Designing a minibinder against ribosomal protein L11 methyltransferase

Target sequence: MKLGANFALGVDTDEAAVKVSRENADVNGIAAGQFTLGIGSVPEILEGRFGVRSAPLVLANILAPVIIRLFDDGLADLVAPGGVLILSGILQEQVESVVSAAQAHGMELIEKKQMGDWVALLVQDSRVEDQDQSRITNHDSRISIL

Starting binder sequence: QNLRGAVIVISMNNSDLPPKSRRYTYLLAIAYLRRVLPRFPPEGKRRIRLIIALLEAAVEALLAEEEEERRRQ

The two are predicted to dock like this:
Amino acid sequence: MKLGANFALGVDTDEAAVKVSRENADVNGIAAGQFTLGIGSVPEILEGRFGVRSAPLVLANILAPVIIRLFDDGLADLVAPGGVLILSGILQEQVESVVSAAQAHGMELIEKKQMGDWVALLVQDSRVEDQDQSRITNHDSRISIL
Amino acid sequence: QNLRGAVIVISMNNSDLPPKSRRYTYLLAIAYLRRVLPRFPPEGKRRIRLIIALLEAAVEALLAEEEEERRRQ
Repeated sequence: MKLGANFALGVDTDEAAVKVSRENADVNGIAAGQFTLGIGSVPEILEGRFGVRSAPLVLANILAPVIIRLFDDGLADLVAPGGVLILSGILQEQVESVVSAAQAHGMELIEKKQMGDWVALLVQDSRVEDQDQSRITNHDSRISIL
Repeated sequence: QNLRGAVIVISMNNSDLPPKSRRYTYLLAIAYLRRVLPRFPPEGKRRIRLIIALLEAAVEALLAEEEEERRRQ
């Protein structure tokens, strides 16, 4: 198998941040074919700009107010059925509002970890009756991570 | 074997967050993946291990960045 396919996608709206990430990958010898880097955010991923529209694991290193706005832009839709989203950039007083936003978009809080002044949250797609007809029905599958 | 689209990372190098906060995002992901690993068949376990390896490399890169920042101070 060749490593020319996208294994992971990293995006940032800041072109300089993408450039730094690309330089770090090159210096450390990380194969470019395993990690696609792009300029953008949730809408650009959902429209297929980078060749990937969803994943079983989504990580967001973003301040809480932006996380909340990104849920309205479809952040939960990046998470494959049964998948998980890990959020950082959250202060203790912001946890309730971030969890509420996740719940409003069909995601359930599974784990909270305090890291000094910052909190990280793991939320999981919990929608059992999805409005989409893409559910697998002849054999229930536990493919949320794959 | 298709490894496409296993992980999406948003704001990979966000300077508004300390590198330690960004590193802990990856550590939480690794811990979660290790916890669920036994529930998967062999092919799924292999894919999860590859994701963990990718995340561990990202953690090492952040540790190096944090050390470089300390040396500049």

The target is 50S ribosomal protein L11 methyltransferase from unclassified Anaerolineae, possibly just one domain. The 73-residue binder starts with its strand paired between two target strands, one carrying L9 and V11, the other L57, L59 and N61. Its first helix lies across target L59, I86 and E111, and its second meets target F7 and the C-terminal tail.

All structures and binding changes here are computed predictions, unconfirmed by experiment. Each mutant is made from the current lead, the best design so far, and compared with it. Mutations always refer to the binder.

Mutant 1. Problem: What does M12Q, in the strand, do to the starting design? Solution: It is predicted to be tolerated. Methionine touches target G10, F35 and L37, whereas glutamine lies against T13 and I62. One set of contacts may simply offset the other, and the lead stays.

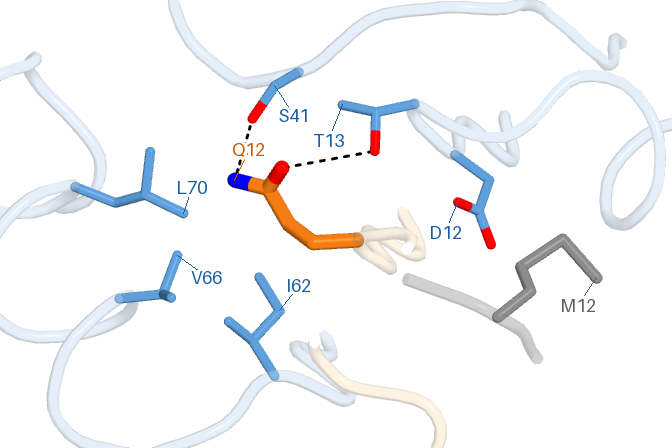
M12Q near target T13 and I62, with the old side chain gray, the new one orange and target residues blue. Here and below, any dashes link polar atoms that lie close in one sampled model; the text goes by what most predictions agree on, which may be fewer bonds.

Mutant 2. Problem: How does I10V, also in the strand, compare? Solution: It ranks about level and is not kept. Valine preserves the contacts with target V11 and I62 and the backbone hydrogen bonds to L59 and N61, so isoleucine's extra carbon seems dispensable.

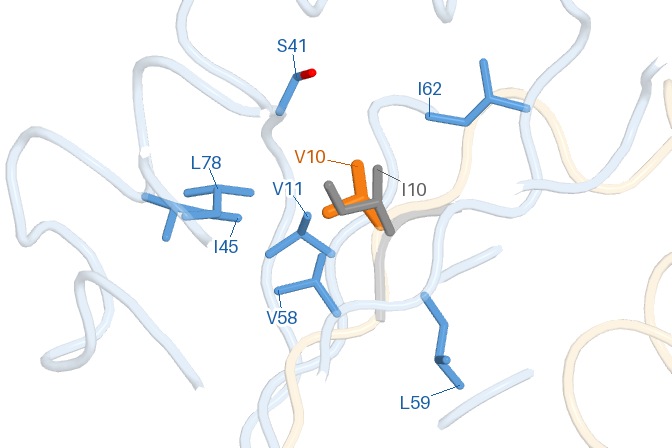
I10V among target V11, L59 and I62.

Mutant 3. Problem: What follows from I48L in the second helix? Solution: The mutant is predicted to bind more weakly and is dropped. Isoleucine rests against I145 in the target's tail, but leucine finds no stable partner. The two are equal in size, so the position of the branch probably matters.

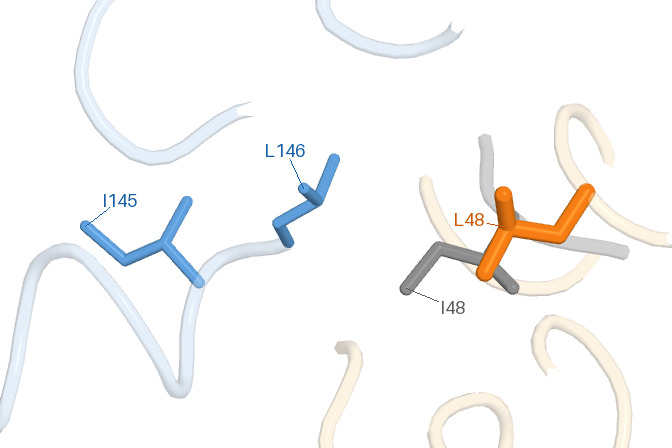
I48L with target I145 and L146.

Mutant 4. Problem: How does the neighboring mutation R47F fare? Solution: It ranks lower, leaving the lead unchanged. Arginine lies against target L146, while phenylalanine meets target F7 instead, and binder F40 loses target I145. A looser hold on the tail could contribute, although mutant 2 loses that F40 contact without penalty.

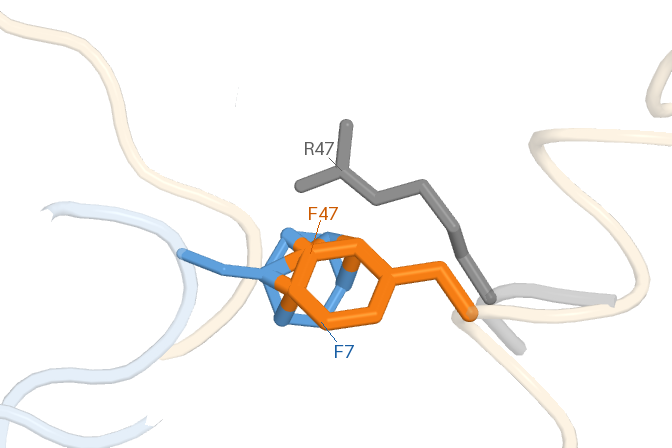
R47F with target F7.

Mutant 5. Problem: What is the effect of L50F, in the same helix? Solution: Predicted binding is essentially unchanged, so leucine stays. Both side chains touch target F7, and the ring also reaches target L3 and Q34. More contact does not necessarily raise the rank.

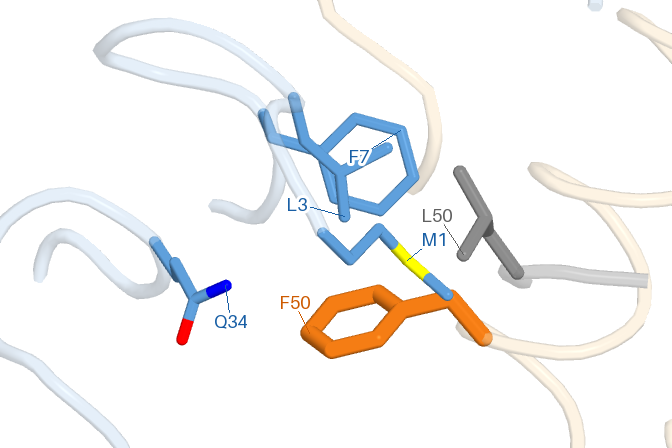
L50F near target L3, F7 and Q34.

Mutant 6. Problem: What happens with L3W, in the N-terminal loop? Solution: It is predicted to be tolerated but is not adopted. Leucine only grazes target F7, and tryptophan settles against target P56. Binder R47 also loses target L146, so that loss alone is unlikely to explain mutant 4.

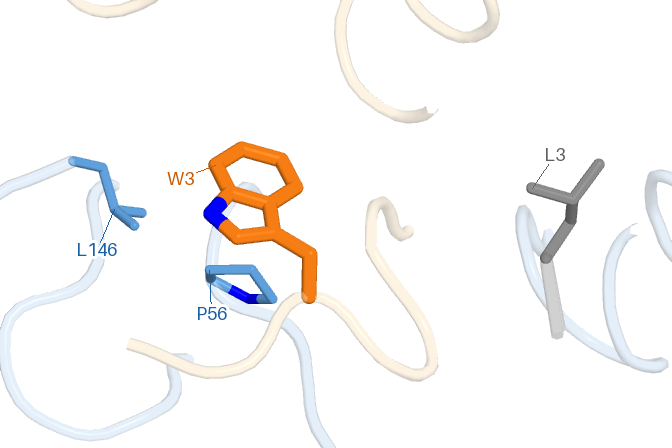
L3W with target P56 and L146.

Mutant 7. Problem: How does R4A, one residue along, rank? Solution: It ranks alongside the lead, which stays. Arginine leans on target N6, whereas alanine merely brushes N6 and F7. The long, charged side chain apparently contributes little.

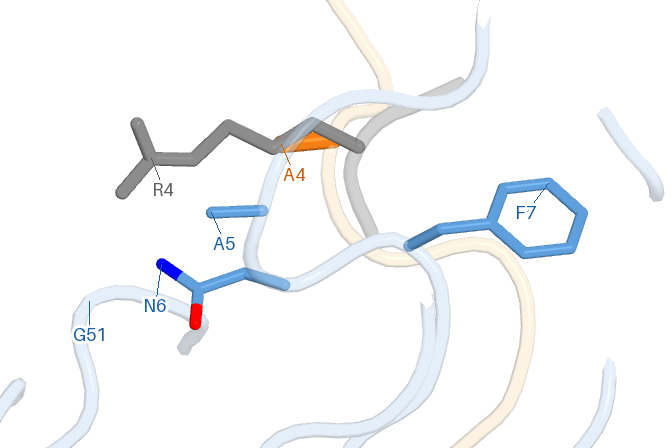
R4A beside target N6 and F7.

Mutant 8. Problem: What does A61T do in the second helix? Solution: It makes no appreciable predicted difference and is set aside. Alanine skims target N28, and threonine skims N24 and N28. The position is probably too peripheral for a small change to matter.

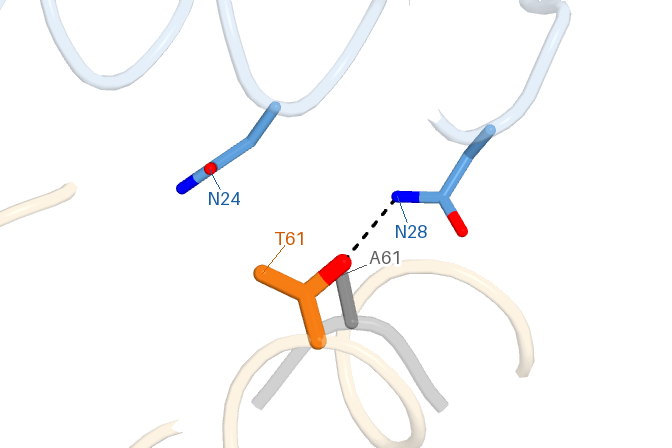
A61T near target N24 and N28.

Mutant 9. Problem: What comes of R39N in the first helix? Solution: The rank holds, and so does the lead. Neither side chain keeps a consistent contact with the target, which likely explains why the charge can go.

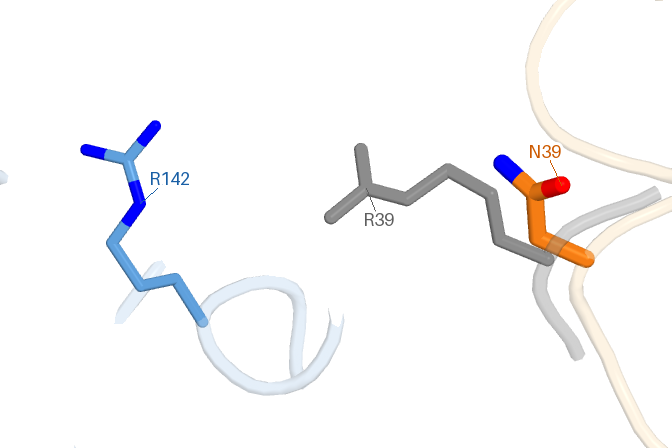
R39N with target R142.

Mutant 10. Problem: How does T25I, in the first helix, perform? Solution: It is predicted to boost binding and becomes the current lead. Threonine hydrogen-bonds to target N61 and S88 and touches I86. Isoleucine gives up those bonds but nestles against target L59, A60, I86 and S88, while binder S21 gains a hydrogen bond to N61. Covering this largely hydrophobic patch plausibly outweighs the lost bonds.

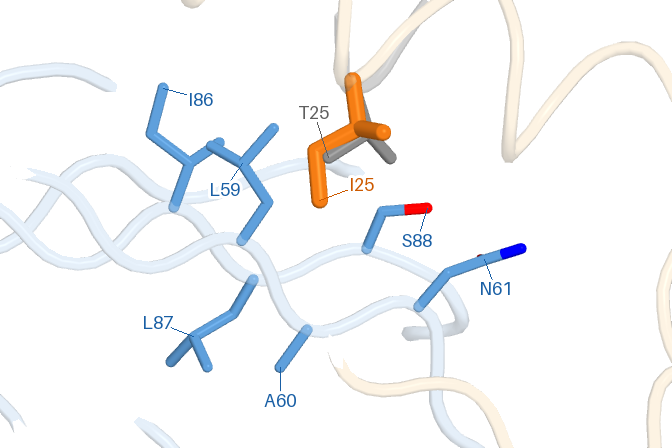
T25I among target L59, A60, N61, I86 and S88.

Mutant 11. Problem: With I25 in place, what does the strand mutation V9T do? Solution: It is predicted to be tolerated, though it is not carried forward. Threonine loses valine's contact with target F35 but retains L59 and the backbone bonds to L9 and V11. Its similar branched shape probably preserves the pairing.

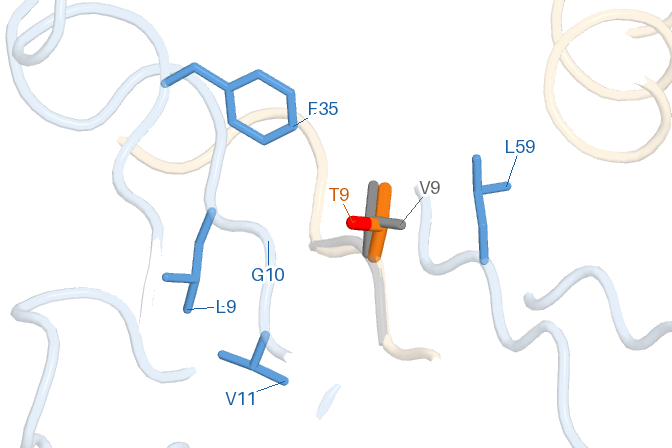
V9T with target L9, V11, F35 and L59.

Mutant 12. Problem: How does V7I, earlier in the strand, compare? Solution: It ranks about the same, and valine stays. Isoleucine keeps the backbone bonds to target F7 and L9 and the contact with L57, adding A8 and L59. There seems to be room for another carbon but little reward.

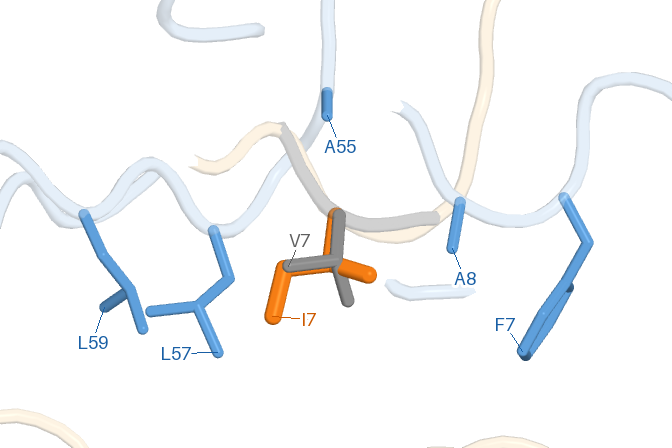
V7I among target F7, A8, L57 and L59.

Mutant 13. Problem: What results from N13I, in the loop after the strand? Solution: The mutant is predicted to bind far more weakly and is discarded. Asparagine hardly reaches target D12, while isoleucine presses against D14 and A17. Binder I10 loses target I62, and binder D16 loses target L63. A branched hydrophobic residue may suit both the loop and its acidic surroundings poorly, though the contacts do not fully explain so large a drop.

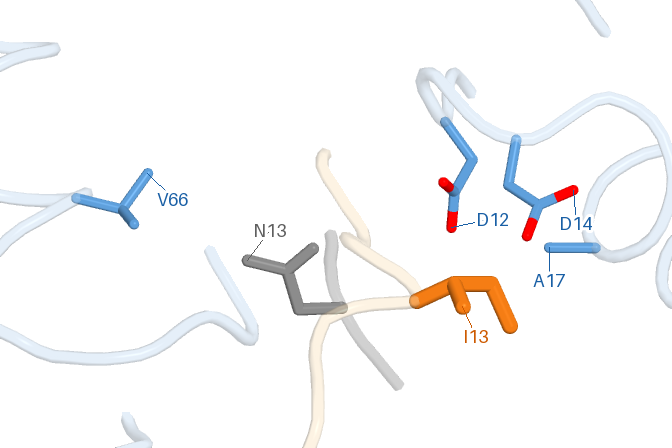
N13I near target D12, D14 and A17.

Mutant 14. Problem: What is the consequence of R35M in the first helix? Solution: It is predicted to diminish binding sharply, so arginine remains. Arginine forms a salt bridge with target E111, whereas uncharged methionine makes no lasting target contact. Losing that charge pair is the likely cause.

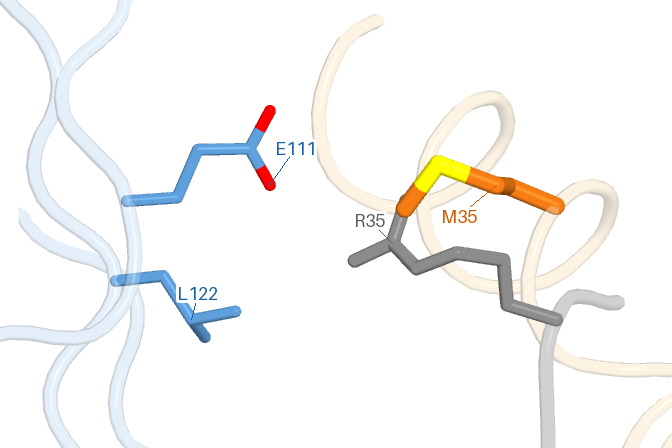
R35M with target E111 and L122.

Mutant 15. Problem: How does V7W fare in the strand? Solution: It ranks far lower and is rejected. Tryptophan touches target N6 through L9, T36 and V52, and hydrogen-bonds to the backbone of G51. However, valine's backbone bonds to target F7 and L9 disappear, along with its L57 contact. Since isoleucine preserves these, the bulky ring probably disrupts strand pairing.

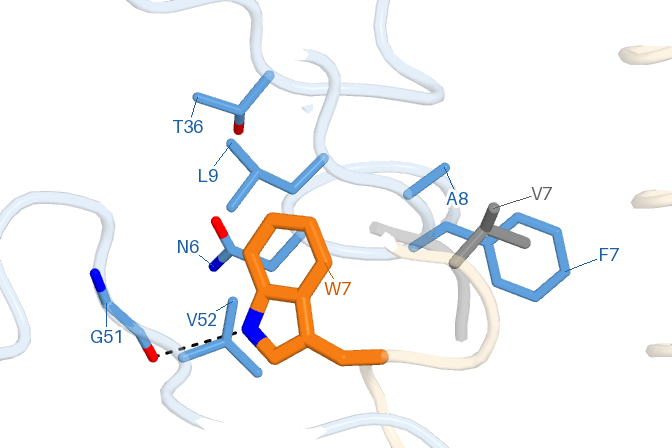
V7W among target F7, L9, T36, G51 and V52.

Mutant 16. Problem: What does A29D do in the first helix? Solution: It is predicted to be advantageous and takes over as lead. Aspartate keeps alanine's contact with target L59 and adds hydrogen bonds to N61 and S88, the partners T25 once had. The pose shifts: binder S21 engages target W118, while binder G5 and A6 lose backbone bonds to the target. The new polar bonds plausibly help, but their effect cannot be separated from the shift.

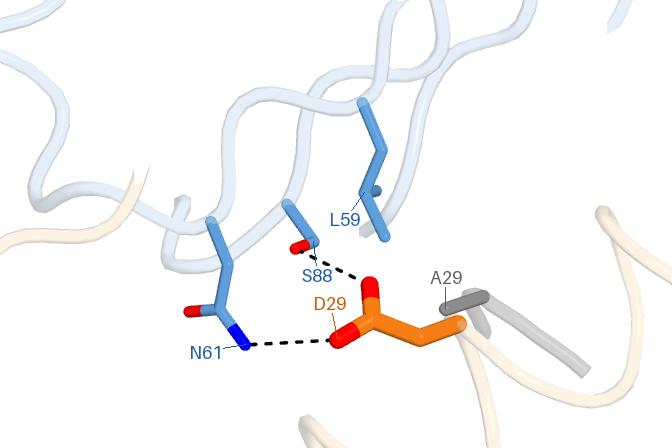
A29D with target L59, N61 and S88.

The best design overall carries T25I and A29D. It ranks far higher than the start, with a confidently predicted interface.

Final binder sequence: QNLRGAVIVISMNNSDLPPKSRRYIYLLDIAYLRRVLPRFPPEGKRRIRLIIALLEAAVEALLAEEEEERRRQ

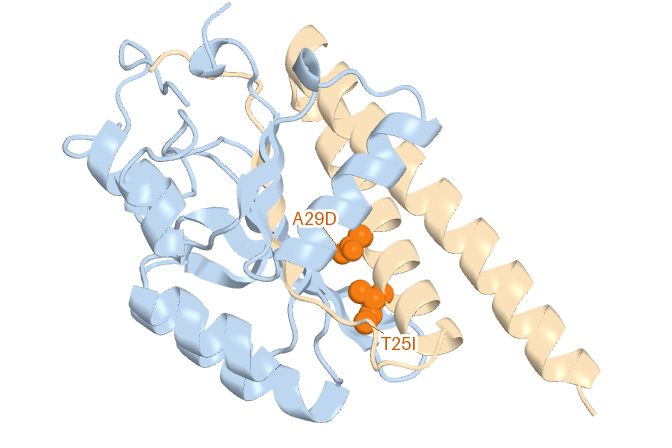
The final complex, with the target pale blue, the binder pale orange and side chains that differ from the start as orange spheres.

What does this target want? The predictions favor a binder strand whose backbone pairs with target F7, L9 and V11 on one side and L57, L59 and N61 on the other. Compact, branched side chains suit binder positions 7 to 10, with valine or isoleucine at 7 and 10, and valine or threonine at 9.

In the first helix, they favor hydrophobic isoleucine at 25, which in the final pose meets target G89 and W118, and aspartate at 29 to hydrogen-bond with target N61 and S88. Arginine at 35 supplies the positive charge for target E111. Binder Y24, L28 and Y32 also cover the target surface from E111 to L122, though they are untested.

The predictions disfavor tryptophan at 7, isoleucine in place of polar N13 and methionine at 35 most strongly, followed by phenylalanine at 47 and leucine at 48. Positions 3, 4, 12, 39, 50 and 61 accept the mutations tried without predicted gain.